An isoleucine on a strand of the large ribosomal subunit protein bL9 lies at the heart of this site. The starting nanobody meets it in two ways, resting against its hydrophobic side chain and hydrogen bonding to its backbone.

Target sequence: MKVLLLEDVKNLGKAGEVCEVKDGYGNNFLIANQKAKLATNEVINKYKAEVKKKAEKEALEKAQKLQMVETLQTITLTIHKKVGANGSLFGAITKEEITERLKEQHASLNLDKKDIELKHPIKSTGIYEIEVKLGSGVVGVFKIDVVAE

Starting nanobody: AVQLQASGGGFVQPGGSLRLSCAASGFTDNNYGMGWFRQAPGKEREFVSYISSSGGITYYADSVKGRFTISRDNSKNTVYLQMNSLRAEDTATYYCAKVGKPGPINTEDNVDYWGQGTQVTVSS

That residue is the target's Ile127, and the binder reaches it from both CDR2 and CDR3. Numbering is sequential along each chain, with no antibody scheme applied. Every structure here, and the effect of every change, is predicted rather than measured. Each round modifies the reference, the best design so far, and its changes carry forward only if they improve on it.

## Round 1: Pro102 to Phe

Pro102 in CDR3, which rests against the target's His120, becomes Phe. The calculation disfavors the change. No reliable binding pose emerges, so the cause is uncertain, but a large aromatic ring may not fit this part of the loop.

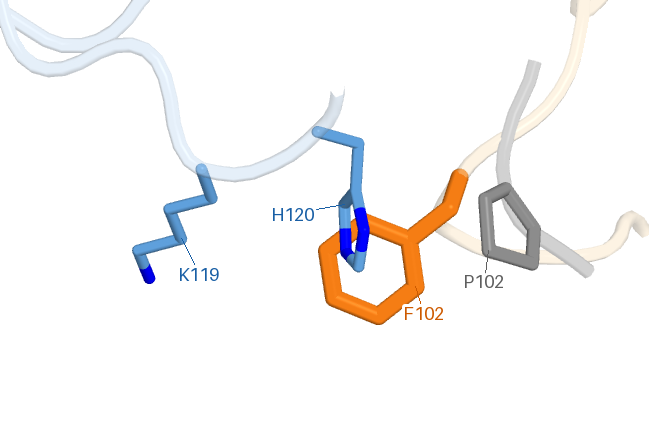
Pro102 to Phe, overlaid on the reference pose, with the old side chain in gray, the new one in orange and the target's Lys119 and His120 in blue. In every panel, a dashed line is a polar contact in that particular model; the discussion ignores those that don't recur across predictions.

## Round 2: Ile57 to Trp, Tyr59 to Met

In CDR2, Ile57 becomes Trp and Tyr59 becomes Met. The isoleucine sits among the target's Gln73, Val141 and Lys143, while the tyrosine covers its Ile127. Together the changes are expected to reduce affinity. The variant cannot be placed with confidence. Trp may be too bulky or Met a poor substitute for a flat ring, and the pair does not separate these effects.

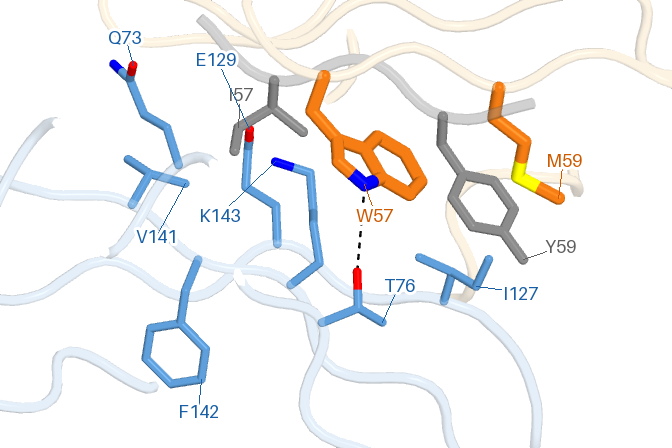
Ile57 to Trp and Tyr59 to Met, with target residues including Gln73, Ile127, Val141 and Lys143.

## Round 3: Ile57 to Gln, Thr58 to Glu

The binder's Ile57 becomes Gln, and its neighbor Thr58, which shares a backbone hydrogen bond with the target's Lys143, becomes Glu. This variant underperforms in silico. Its contacts are unresolved, though a polar amide plausibly suits the target's Val141 less well than a branched hydrocarbon does. Any attraction between the new Glu and the target's Lys143 is not enough to rescue the pair.

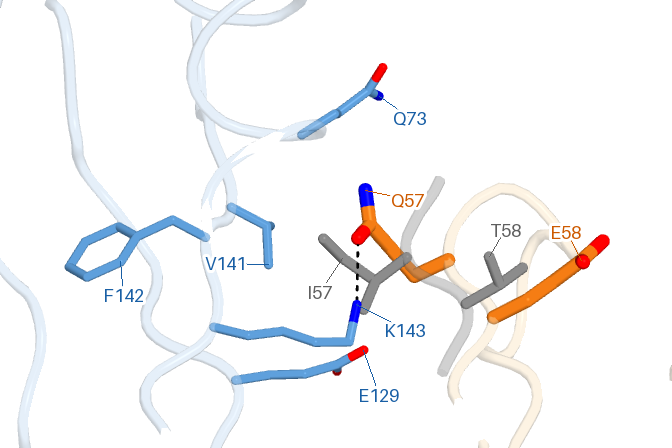
Ile57 to Gln and Thr58 to Glu, near the target's Gln73, Val141 and Lys143.

## Round 4: Pro104 to Trp

Trp replaces Pro104, a CDR3 residue lying against the target's Gly126 and Tyr128. Affinity is expected to fall, and no dependable pose is found. Proline both restrains a loop and stacks compactly on aromatic rings, so the much larger Trp may cost both shape and fit.

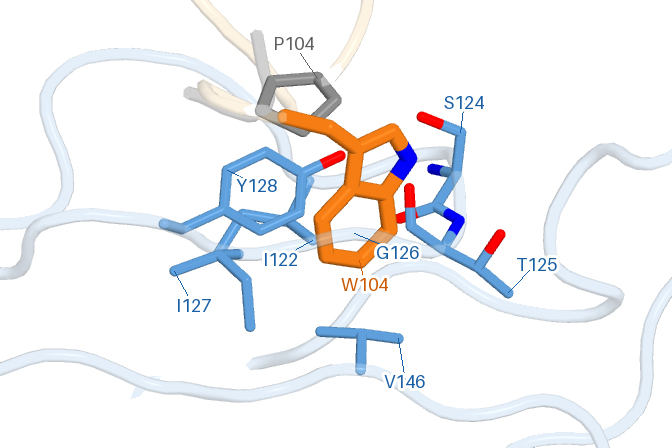
Pro104 to Trp, overlaid on the reference pose, with target residues including Gly126, Ile127 and Tyr128.

## Round 5: Thr58 to Gln, Tyr59 to Phe

In CDR2, Thr58 becomes Gln and Tyr59 becomes Phe, altering the partners of the target's Lys143 and Ile127, respectively. The calculation is roughly indifferent, and the reference stays. The binder's Gln58 only grazes the target's Lys143, without the hydrogen bond, while Phe59 contacts both target residues. The tyrosine hydroxyl may be dispensable, although a gain and a loss could also be cancelling.

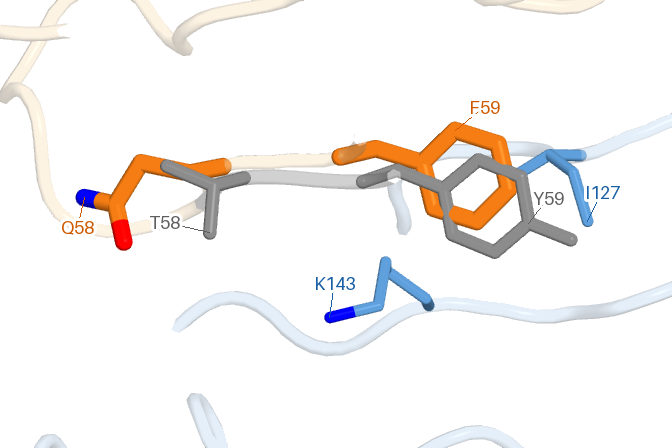
Thr58 to Gln and Tyr59 to Phe, beside the target's Ile127 and Lys143.

## Round 6: Lys101 to Arg, Pro102 to Ile

In CDR3, Lys101, which has no consistent target contact, becomes Arg, and Pro102, next to the target's His120, becomes Ile. The combination is disfavored by the calculation. Its placement is uncertain. Branched bulk at position 102 may hinder the loop, in line with the Phe result, but Arg could also contribute.

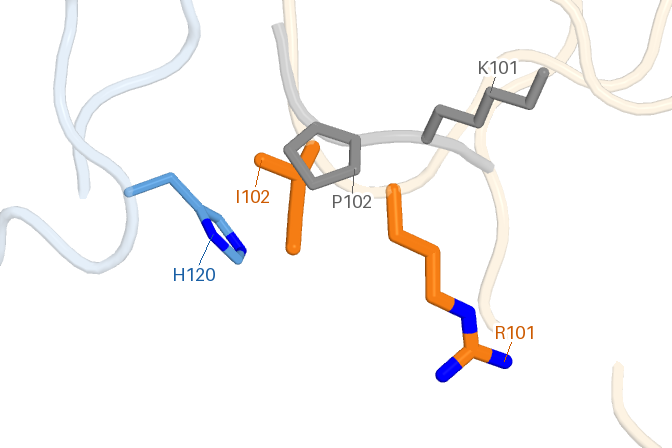
Lys101 to Arg and Pro102 to Ile, overlaid on the reference pose near the target's His120.

## Round 7: Gly103 to Ser

Gly103 in CDR3 makes only glancing contact with the target's Tyr128. Changing it to Ser is expected to reduce affinity. The prediction settles on no clear pose. Since serine adds little volume, the loop may depend on backbone angles that glycine adopts most easily.

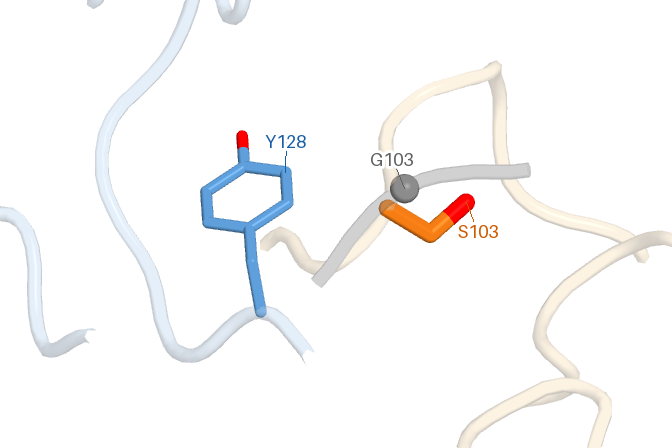
Gly103 to Ser, beside the target's Tyr128.

## Round 8: Gly103 to Tyr

The same binder glycine, at the edge of the target's Tyr128, becomes Tyr. The result underperforms the reference in silico. Two aromatic rings can stack, but no trustworthy pose supports that here, and the added ring may instead distort the loop.

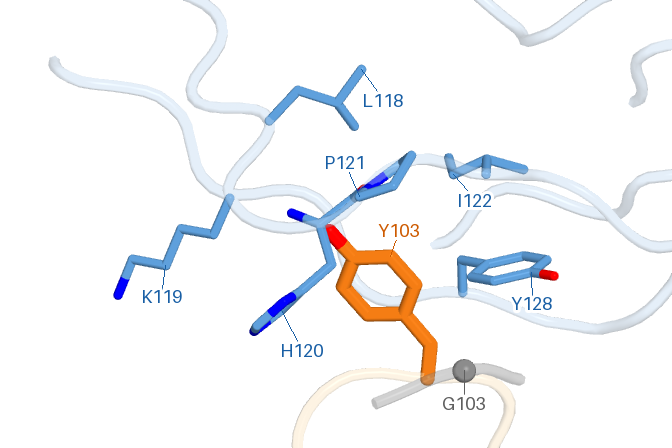
Gly103 to Tyr, overlaid on the reference pose, with the target's Leu118 through Ile122 and Tyr128.

## Round 9: Ile105 to Phe

Phe replaces Ile105, a CDR3 residue that leans on the target's Ile127 and joins it through a hydrogen bond between their backbones. The calculation disfavors this variant and leaves its contacts undefined. A longer, rigid side chain may push the backbones out of bonding range, even though it is also hydrophobic.

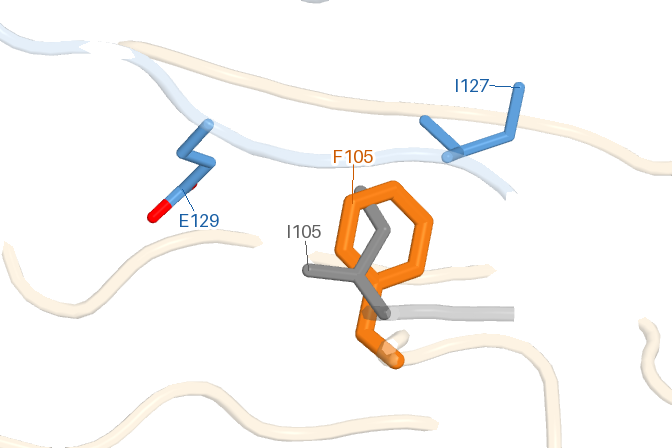
Ile105 to Phe, overlaid on the reference pose near the target's Ile127 and Glu129.

## Round 10: Gly103 to Leu

The binder's Gly103 becomes Leu, putting an aliphatic side chain where the loop skims the target's Tyr128. Reduced affinity is expected. There is no firm pose to inspect, but extra hydrophobic surface apparently does not make up for losing glycine.

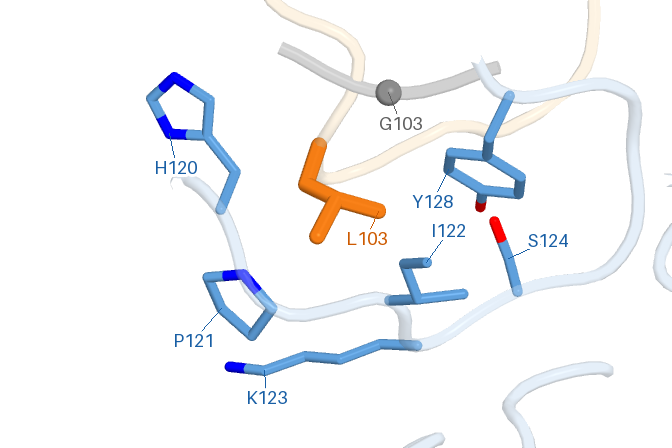
Gly103 to Leu, overlaid on the reference pose, with the target's His120 through Ser124 and Tyr128.

## Round 11: Gly103 to Glu

Changing the binder's Gly103 to Glu brings a negative charge near the target's Tyr128. In silico, the variant underperforms, and its position on the target is unclear. With polar, aromatic, aliphatic and charged replacements all disfavored, the likely constraint is space or backbone geometry.

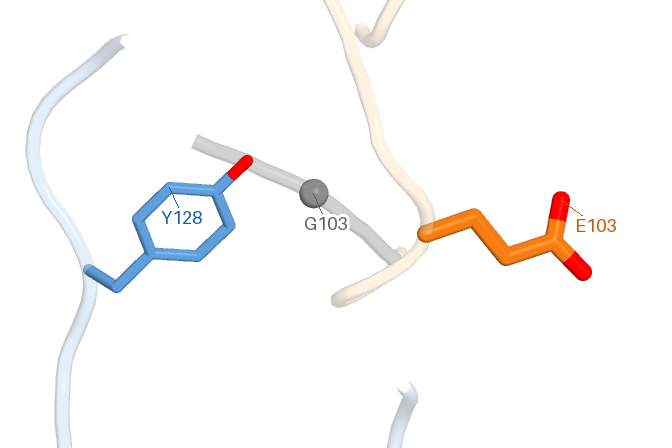
Gly103 to Glu, overlaid on the reference pose beside the target's Tyr128.

## Round 12: Gly56 to Ala, Thr107 to His

Gly56 in CDR2, which brushes the target's Gln73, becomes Ala. Thr107 in CDR3, with no lasting target contact, becomes His. The pair is expected to enhance affinity and becomes the new reference.

The binder's Ala56 now sits against the target's Gln73, and its His107 hydrogen bonds to the target backbone at Thr125. A methyl group may close a small gap, while histidine's length may let it reach a partner that threonine cannot. Either change, or both, could account for the gain.

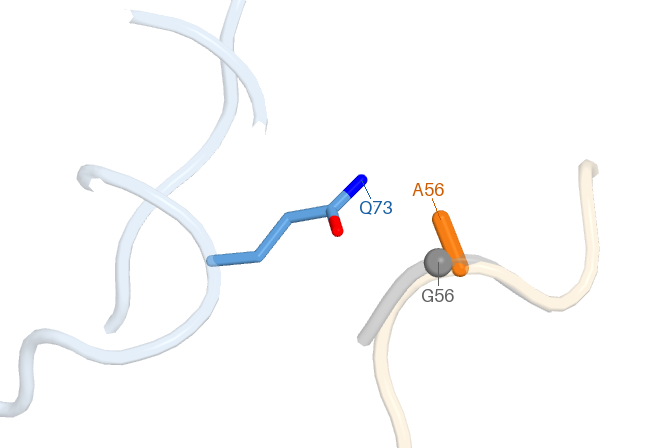
Gly56 to Ala, beside the target's Gln73.

## Round 13: Ser52 to Lys

Ser52 in CDR2, in light contact with the target's Glu129, becomes Lys. The calculation strongly disfavors the change. Opposite charges might suggest a salt bridge, but no credible pose appears. There may be too little room for lysine's long side chain.

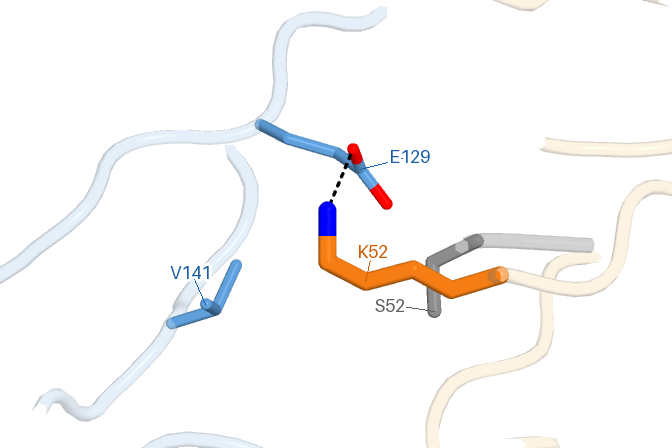
Ser52 to Lys, near the target's Glu129 and Val141.

## Round 14: Tyr50 to Lys, Gly103 to Ala

Tyr50 in CDR2, which lies against the target's Glu129 and hydrogen bonds to it, becomes Lys. The binder's Gly103, near the target's Tyr128, becomes Ala. This variant underperforms by a wide margin in silico. Its contacts cannot be assigned, and both changes are suspect: one removes a ring that positions a hydrogen bond, and the other a glycine already sensitive to replacement.

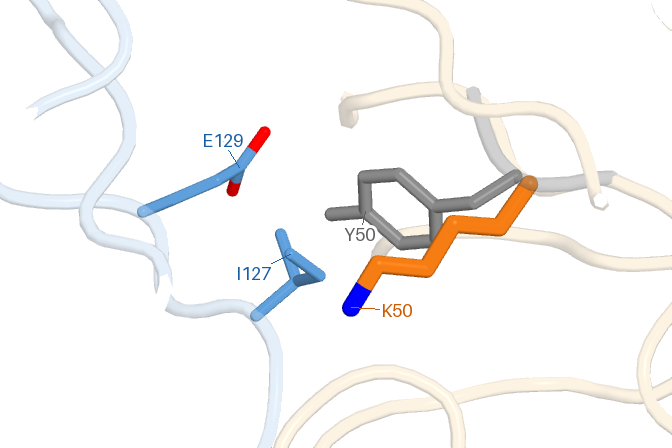
Tyr50 to Lys, overlaid on the reference pose near the target's Ile127 and Glu129.

## Round 15: Tyr50 to His

Here the binder's Tyr50, the hydrogen bond partner of the target's Glu129, changes alone, to His. A large reduction in affinity is expected, and the pose is poorly defined. Histidine is aromatic and can donate a hydrogen bond, but it may be too short to stand in for tyrosine.

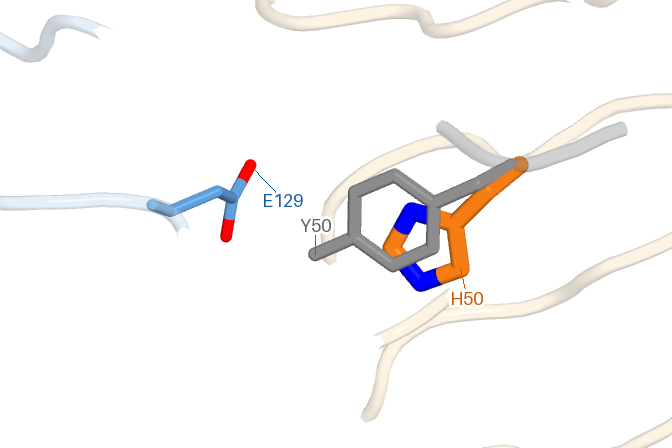
Tyr50 to His, beside the target's Glu129.

## Round 16: Pro102 to Gly

Gly replaces Pro102 in CDR3, removing the ring that meets the target's His120. The change is strongly favored by the calculation and joins the reference.

The binder's Gly102 gives up that contact and merely grazes the target's Tyr128, so direct contacts do not explain the gain. With no side chain and a freer backbone, glycine may let the loop settle in a way that Pro, Phe and Ile do not.

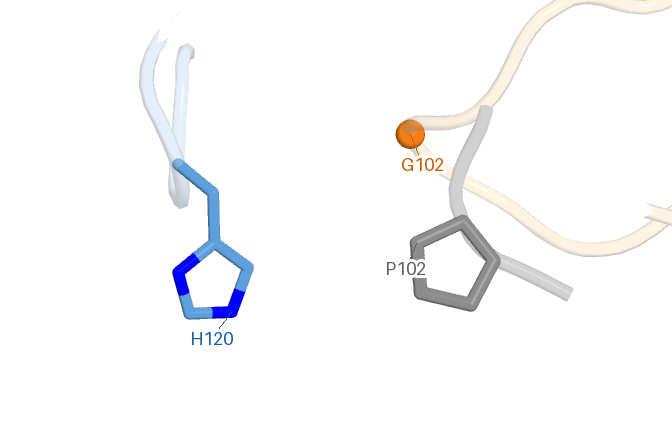
Pro102 to Gly, near the target's His120.

## Round 17: Ser52 to Gly

The binder's Ser52, at the fringe of the target's Glu129, becomes Gly. The variant outperforms the reference in silico and replaces it.

Gly52 has similarly faint contact, but the binder's Ile57 now also rests on the target's Glu129, while its Pro104 no longer lies against the target's Gly126. Removing the side chain may let CDR2 settle closer, which would also fit the result with Lys.

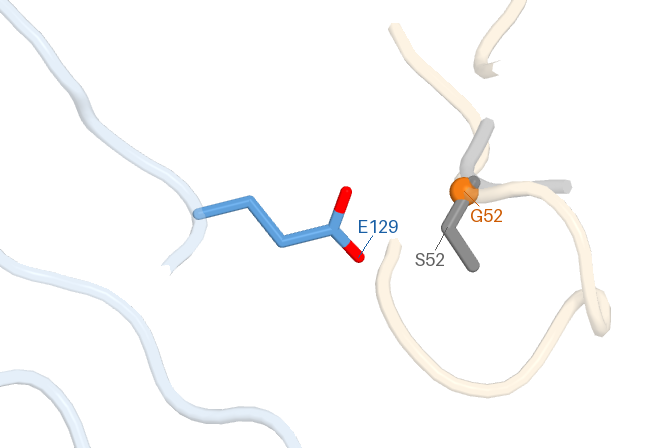
Ser52 to Gly, beside the target's Glu129.

## What the predictions favor

The best design in the series is that of round 17, combining Ser52 to Gly, Gly56 to Ala, Pro102 to Gly and Thr107 to His. It far outperforms the start in silico, and its interface is predicted with moderate confidence.

Final nanobody: AVQLQASGGGFVQPGGSLRLSCAASGFTDNNYGMGWFRQAPGKEREFVSYIGSSGAITYYADSVKGRFTISRDNSKNTVYLQMNSLRAEDTATYYCAKVGKGGPINHEDNVDYWGQGTQVTVSS

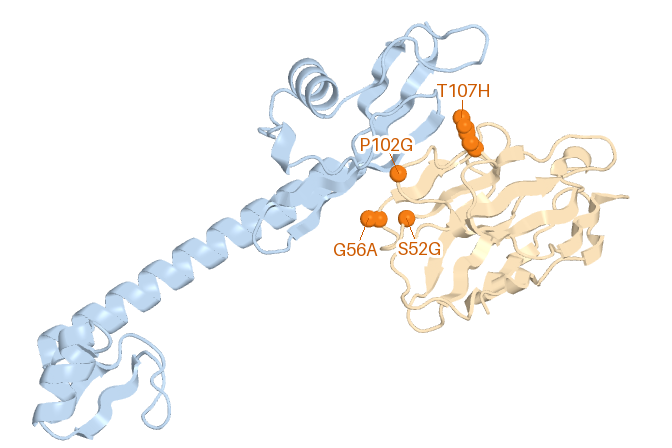
The final complex, with the target in pale blue, the binder in pale orange and the side chains that differ from the start as orange spheres.

The predictions favor a binder that holds the target's Ile127 from both loops. In CDR3, Ile105 and Asn106 contact it and hydrogen bond to its backbone, while CDR2 covers it with an aromatic ring at position 59, either Tyr or possibly Phe. The binder's Pro104 supplies a compact ring against the target's Tyr128.

Elsewhere in CDR2, the favored pattern is Tyr50 donating a hydrogen bond to the target's Glu129, a branched hydrophobic Ile57 against the target's Gln73, Glu129, Val141 and Lys143, and Thr58 keeping its backbone hydrogen bond with that lysine. A small Ala56 and a hydrogen bonding His107 are favored as a pair. The final model also has a salt bridge from the binder's Lys101 to the target's Glu131, though no round isolates its value.

Between these contacts, the calculation prefers glycine at binder positions 52, 102 and 103, probably for room and backbone freedom. It argues against large aromatic residues at positions 102 through 105, against replacing Tyr50, and against adding lysine simply because the target's Glu129 is nearby.